Exploring a minibinder against ATP synthase subunit epsilon

The target is the epsilon subunit of the F0F1 ATP synthase from Thermosipho.

Target sequence: MRLKIYYPNGLYFDKEVDIVTVRTEVGEMGILKDRAPIIAKLKVDKVIAKKNDEKFEYIVDDGFLHCDGENVIIITEDVKDEINPHEYLGG

Starting binder: NLAERRNKEFLKFAKDFYNLRMYLINNVKSPKIKEELVSIMKSLLKLAVVTYVEGFEGASGEIREIARLFKEGKEDEAIEKLVKLIRQQ

Here is the predicted structure of the unmutated complex.
Amino acid sequence: MRLKIYYPNGLYFDKEVDIVTVRTEVGEMGILKDRAPIIAKLKVDKVIAKKNDEKFEYIVDDGFLHCDGENVIIITEDVKDEINPHEYLGG
Amino acid sequence: NLAERRNKEFLKFAKDFYNLRMYLINNVKSPKIKEELVSIMKSLLKLAVVTYVEGFEGASGEIREIARLFKEGKEDEAIEKLVKLIRQQ
């Protein structure tokens, strides 16, 4: 399935992944291909995506998630790499 | 009561979503990405409203009317009514 993360500067992430794990206001959830369509409000917390042995970890701000079984779309006010938690102001 | 609380919580969810949409649309520089966001967020708002109404018998008549407009393809009219409703909160 395809994970896309949108934020004010555009498209932050756009890759094929096997699973996405997020924190929502109703709890933690894991999203696999062919799940029923959902929309959820995200908490300010991490988003974890895995493709085979690759792991992608990001911190998202206020945002929303949607999945339709083939695509996972995250729309957020801010996103940054958890490995590099330092935020660059101005760009 | 519980139904009133759930409806109020849904309208707060919808208000937060709409505000994020306006923030992103006003700040994204790329016309292509902006076009994608406009389309995506309109479809997501429809999904949120329709799913809420279909999953909750206690959904208010106002929210049910907005869902019906979305299902009829009257998306701009549905969004206009939703915006008016969330402003009343």

All structures and outcomes here come from computer prediction, with nothing measured in a lab.

The binder's L24 touches target Y7, P8 and I75, and its E36 hydrogen-bonds to target Y6. What happens on swapping L to V at position 24 and E to F at position 36?

Result: The pair is predicted to be deleterious, so the start remains the incumbent, the best design so far and the basis for the next mutant. No reliable bound arrangement emerges, perhaps because valine reaches less far or phenylalanine loses the hydrogen bond.

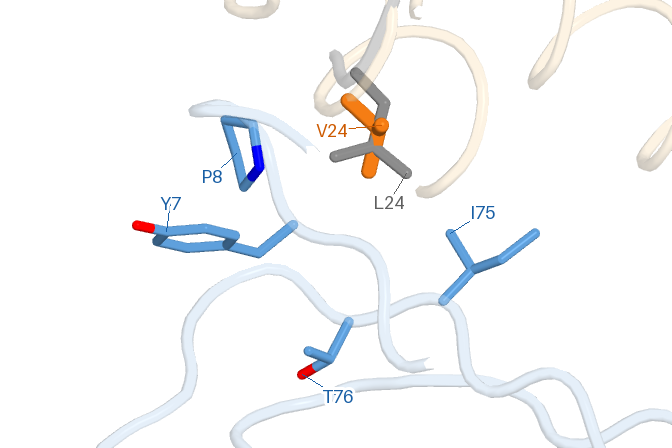
L to V at position 24 beside target Y7, P8 and I75, with the old side chain gray, the new orange and the target blue. These views use one predicted model apiece and draw its polar contacts as dashes; the text counts only contacts that most of the models share.

Binder L37 rests against target Y6, and binder L44 against target H66. How about L to F at position 24, L to A at position 37 and L to I at position 44?

Result: This mutant is expected to be a stronger binder and becomes the incumbent. F24 adds target Y6 and T76, I44 adds target I39, and A37 only grazes Y6, while binder E36 loses its hydrogen bond. The ring may use space that alanine frees, though no single swap can be credited.

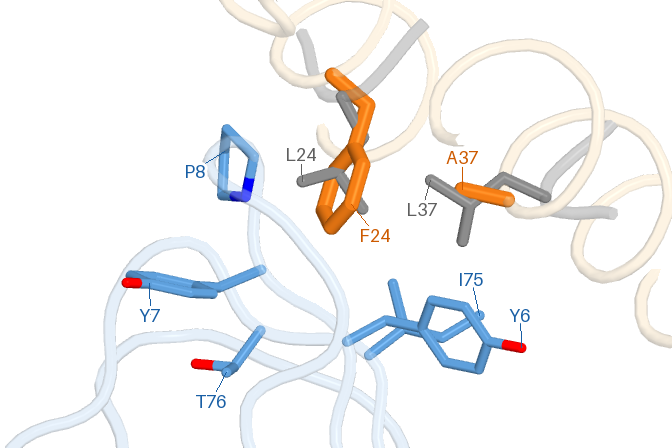
L to F at position 24 and L to A at position 37, near target Y6, P8 and I75.

Binder F13 contacts target I39 and F64, while binder L20 spans target F64, I75, T76 and E77. What follows from F to M at position 13 and L to I at position 20?

Result: Binding is less likely, by the model, which cannot place this mutant confidently. Both positions stay hydrophobic, so shape probably matters.

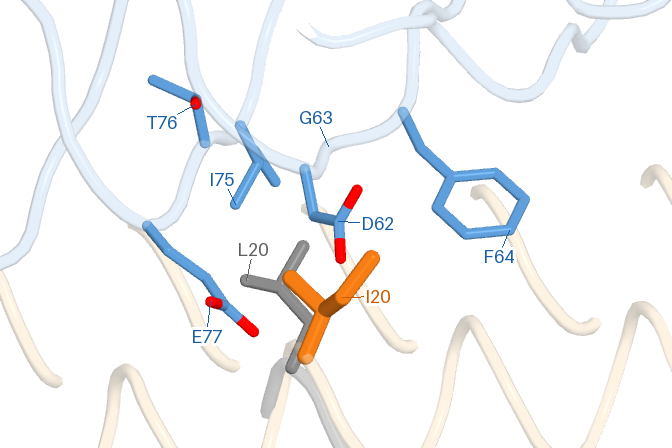
L to I at position 20, facing target F64, I75 and E77.

Binder F24 lies against target Y6, Y7, P8, I75 and T76. What does F to V at position 24 do?

Result: The swap is predicted to be strongly deleterious, leaving no dependable complex. Valine is probably too short to bridge the target's loop and strand.

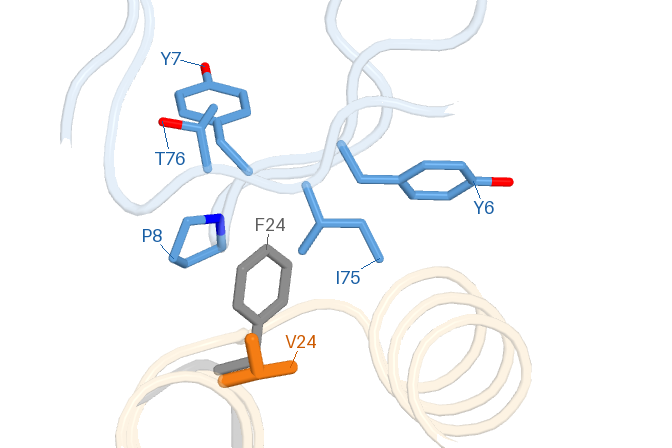
F to V at position 24, overlaid on the earlier pose beside target Y6, P8 and I75.

Binder V28, in a loop, touches target P8, and binder L47 touches target I39 and H66. What about V to I at position 28 with L to A at position 47?

Result: The pair is predicted to be neutral and is not kept. I28 still meets P8, while A47 hardly reaches H66. Binder E36 regains its hydrogen bond, possibly offsetting lost packing.

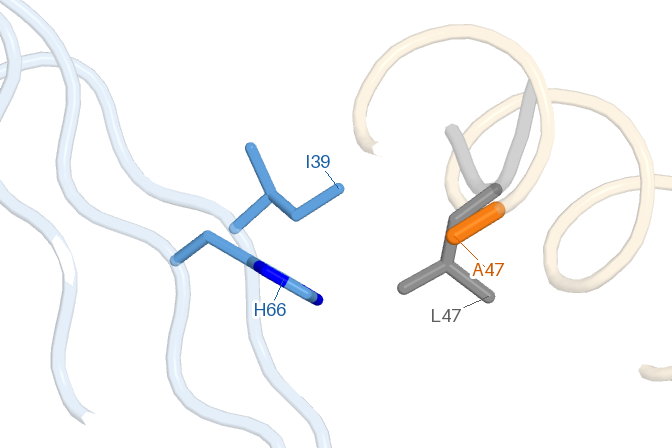
L to A at position 47, near target I39 and H66.

On the binder's second helix, M41 contacts target I75 and A48 brushes target I39. How do M to Y at position 41 and A to I at position 48 fare?

Result: A much weaker binder is expected, with no clear placement. The added bulk may crowd the interface or the binder's core.

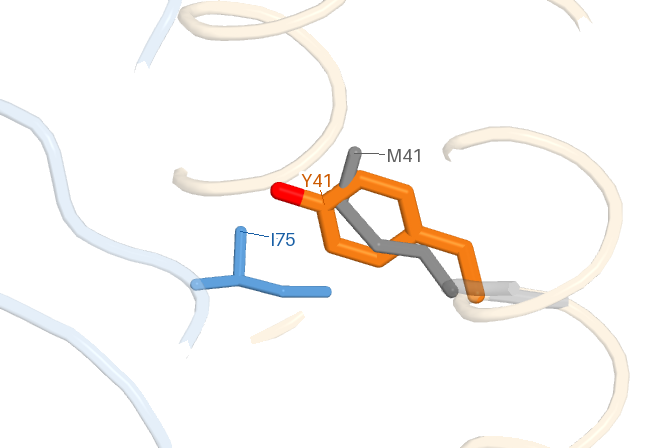
M to Y at position 41, beside target I75.

Binder L20 covers the target patch around F64 and I75, A37 skims target Y6, and L47 meets target I39 and H66. What comes of L to T at position 20, A to E at position 37 and L to V at position 47?

Result: The model finds binding far less likely and settles on no complex. Shorter side chains, or polar groups in greasy surroundings, could be responsible.

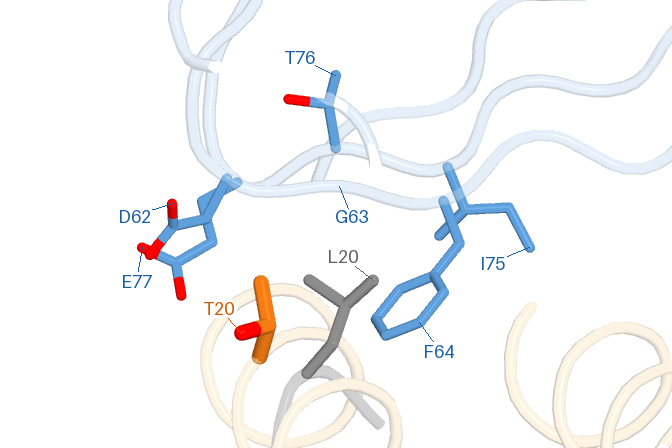
L to T at position 20, overlaid on the earlier pose near target F64, I75 and E77.

Binder F17 leans on target F64. What is the effect of F to Y at position 17?

Result: One added hydroxyl is predicted to be highly deleterious, and the docking becomes uncertain. The group may lack room or a hydrogen-bond partner.

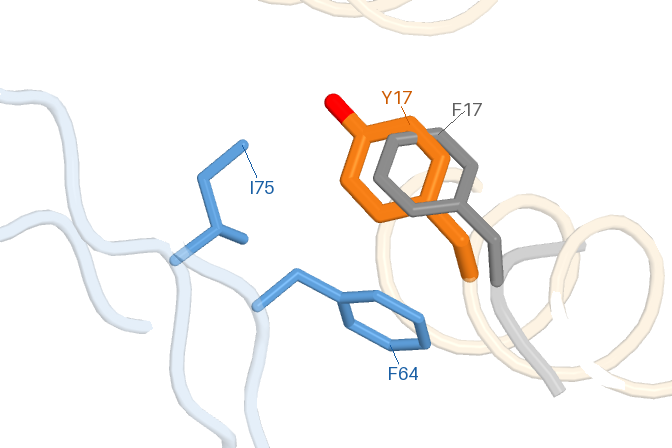
F to Y at position 17, beside target F64 and I75.

Binder F24 reaches from the target's Y6 to P8 stretch across to I75 and T76. What if F to L at position 24 restores the starting residue?

Result: This mutant is expected to bind much more weakly and has no trustworthy pose. With alanine at binder position 37, leucine may leave the region underfilled.

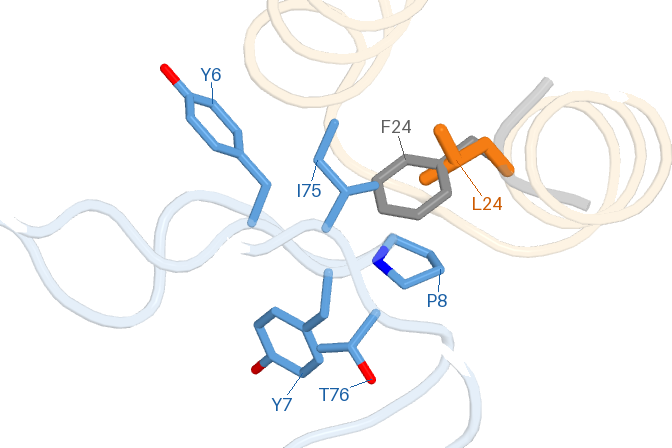
F to L at position 24, overlaid on the earlier pose near target Y6, P8 and I75.

Binder I44 sits against target I39 and H66. How does I to S at position 44 turn out?

Result: The swap is predicted to be beneficial and joins the incumbent. S44 hydrogen-bonds to H66, whose polar ring plausibly prefers a small polar partner. Binder E36 again bonds to target Y6, while binder I40 and L47 gain target I75 and P37, respectively.

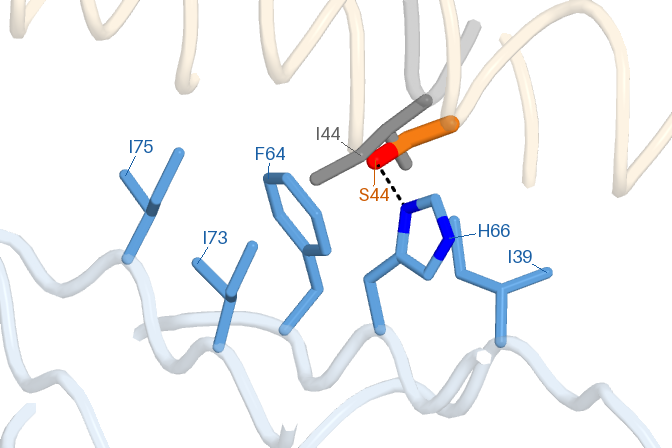
I to S at position 44, near target I39, F64 and H66.

Binder F17 now contacts target I39 and F64, and binder S43 just grazes target H66. What happens with F to P at position 17 and S to A at position 43?

Result: A weaker binder is expected. Both positions keep their partners, so the contacts offer no explanation, but proline may strain the first helix.

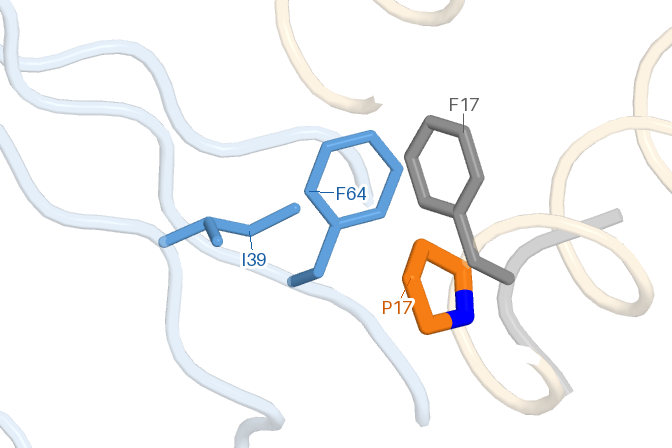
F to P at position 17, beside target I39 and F64.

And S to A at position 43 alone, at the fringe of target H66?

Result: It is predicted to be neutral, and the incumbent stays. Alanine makes the same marginal contact, which points to proline as the previous mutant's problem.

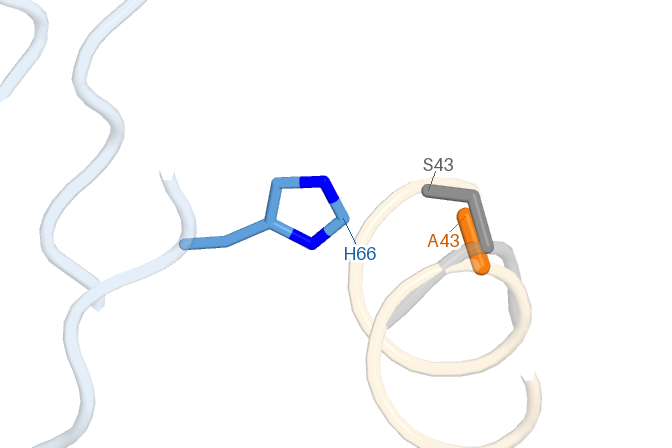
S to A at position 43, near target H66.

In the binder carrying S44, F24 touches target Y6, Y7, P8 and I75. How does F to L at position 24 fare here?

Result: Binding is again far less likely, by the model, with no convincing complex. S44 apparently cannot make up for the missing ring.

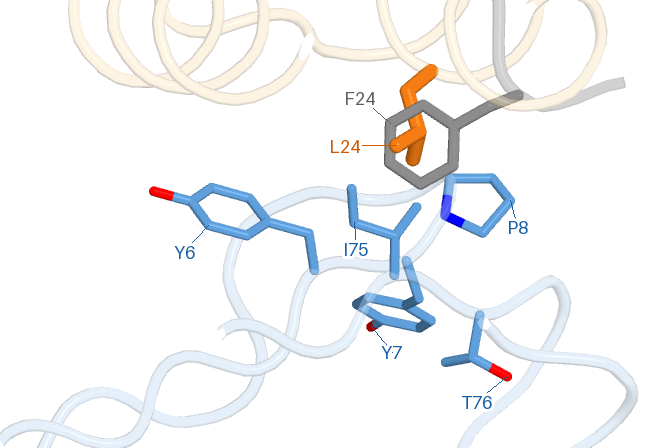
F to L at position 24, among target Y6, Y7, P8 and I75.

Binder S44 hydrogen-bonds to target H66. What does S to Y at position 44 bring?

Result: The swap is predicted to be severely deleterious, and the placement is unresolved. Tyrosine retains a hydroxyl, but its ring probably does not fit.

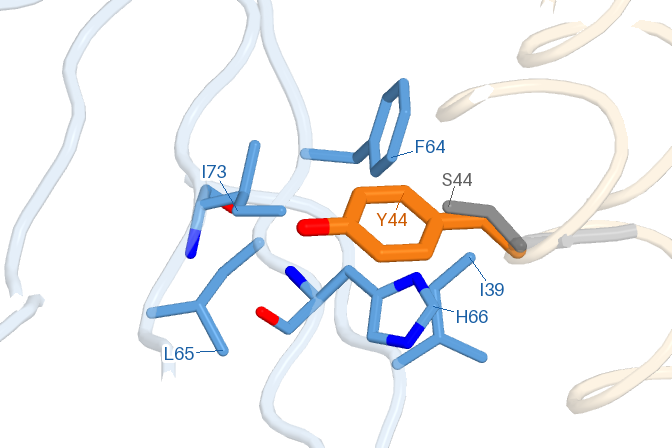
S to Y at position 44, overlaid on the earlier pose near target I39, F64 and H66.

Binder E36 bonds to target Y6, while binder S43 and S44 face target H66. What about E to Q at position 36, S to F at position 43 and S to A at position 44?

Result: Much weaker binding is expected, without a reliable structure. Alanine cannot hydrogen-bond to H66, although either other swap could contribute.

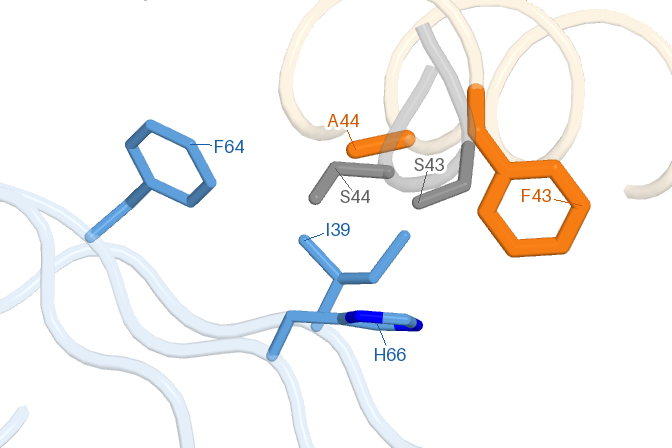
S to A at position 44 and S to F at position 43, near target I39, F64 and H66.

Binder R21 has no consistent target partner, while F24 meets target Y6, Y7, P8 and I75. What comes of R to I at position 21 with F to L at position 24?

Result: This mutant is far more likely to bind, by the model, and becomes the incumbent. I21 packs against target I75 and L24 keeps target Y6 and Y7, though binder D16 loses its salt bridge to target K41. Since the leucine swap alone fares so poorly, I21 makes the difference, perhaps by taking over the covering of I75.

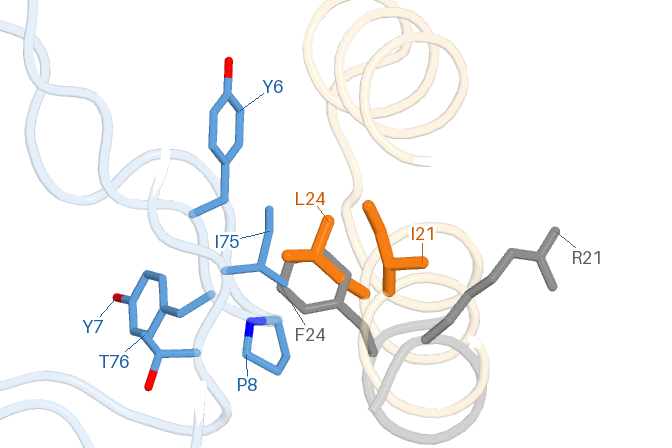
R to I at position 21 and F to L at position 24, near target Y6, Y7 and I75.

Binder E36 both lies against target Y6 and hydrogen-bonds to it. What does E to W at position 36 do?

Result: It is predicted to be strongly deleterious. Tryptophan touches target Y6 and I73, but the hydrogen bond disappears and binder I40 loses target Y6 and I75. The large ring may displace its neighbor.

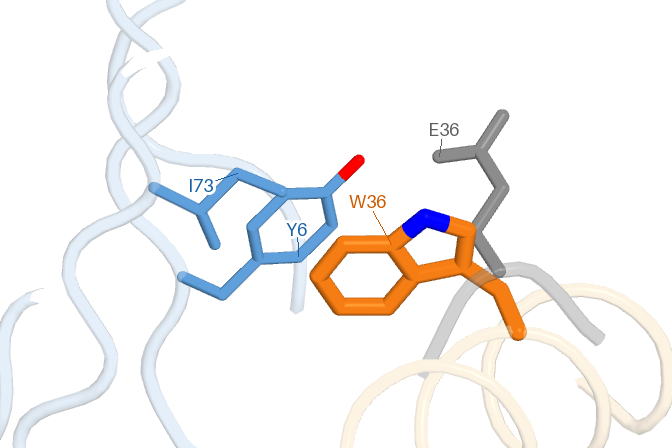
E to W at position 36, beside target Y6 and I73.

Binder D16 touches target F64, L20 spans target F64 and I75 to E77, and Y23 meets target P8. How do D to P at position 16, L to V at position 20 and Y to L at position 23 fare?

Result: A far weaker binder is expected. All three keep their partners, and the small shifts elsewhere do not clearly explain the drop. A proline within the helix is one suspect.

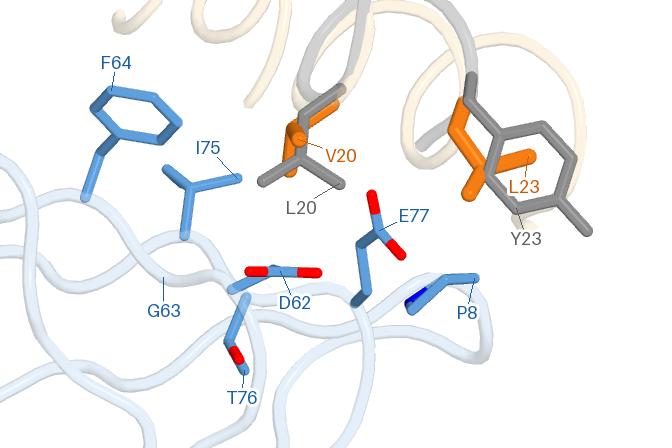
L to V at position 20 and Y to L at position 23, near target P8, F64 and E77.

The best design overall carries I21, A37 and S44, with position 24 back at leucine, and is expected to bind far more strongly than the start.

Final binder: NLAERRNKEFLKFAKDFYNLIMYLINNVKSPKIKEEAVSIMKSSLKLAVVTYVEGFEGASGEIREIARLFKEGKEDEAIEKLVKLIRQQ

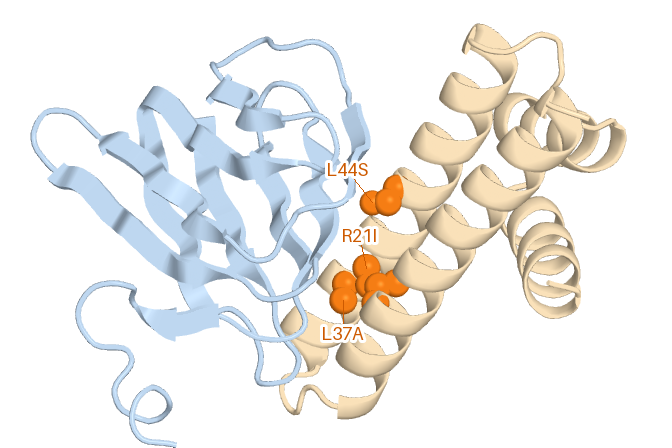
The final complex, with the target pale blue, the binder pale orange and side chains that differ from the start as orange spheres.

The predictions favor a hydrophobic first helix, with binder F13, F17, L20 and I21 covering target I39, F64 and I75. Beside target Y6 and Y7, binder position 24 needs a sizable nonpolar side chain: in designs with A37, phenylalanine serves, and leucine does so only alongside I21. On the second helix, they favor nonpolar I40 and L47 interspersed with two hydrogen bonds, from E36 to target Y6 and from a small S44 to target H66. They argue against proline in the first helix, tyrosine at binder positions 17 and 44, valine at 24 and tryptophan at 36.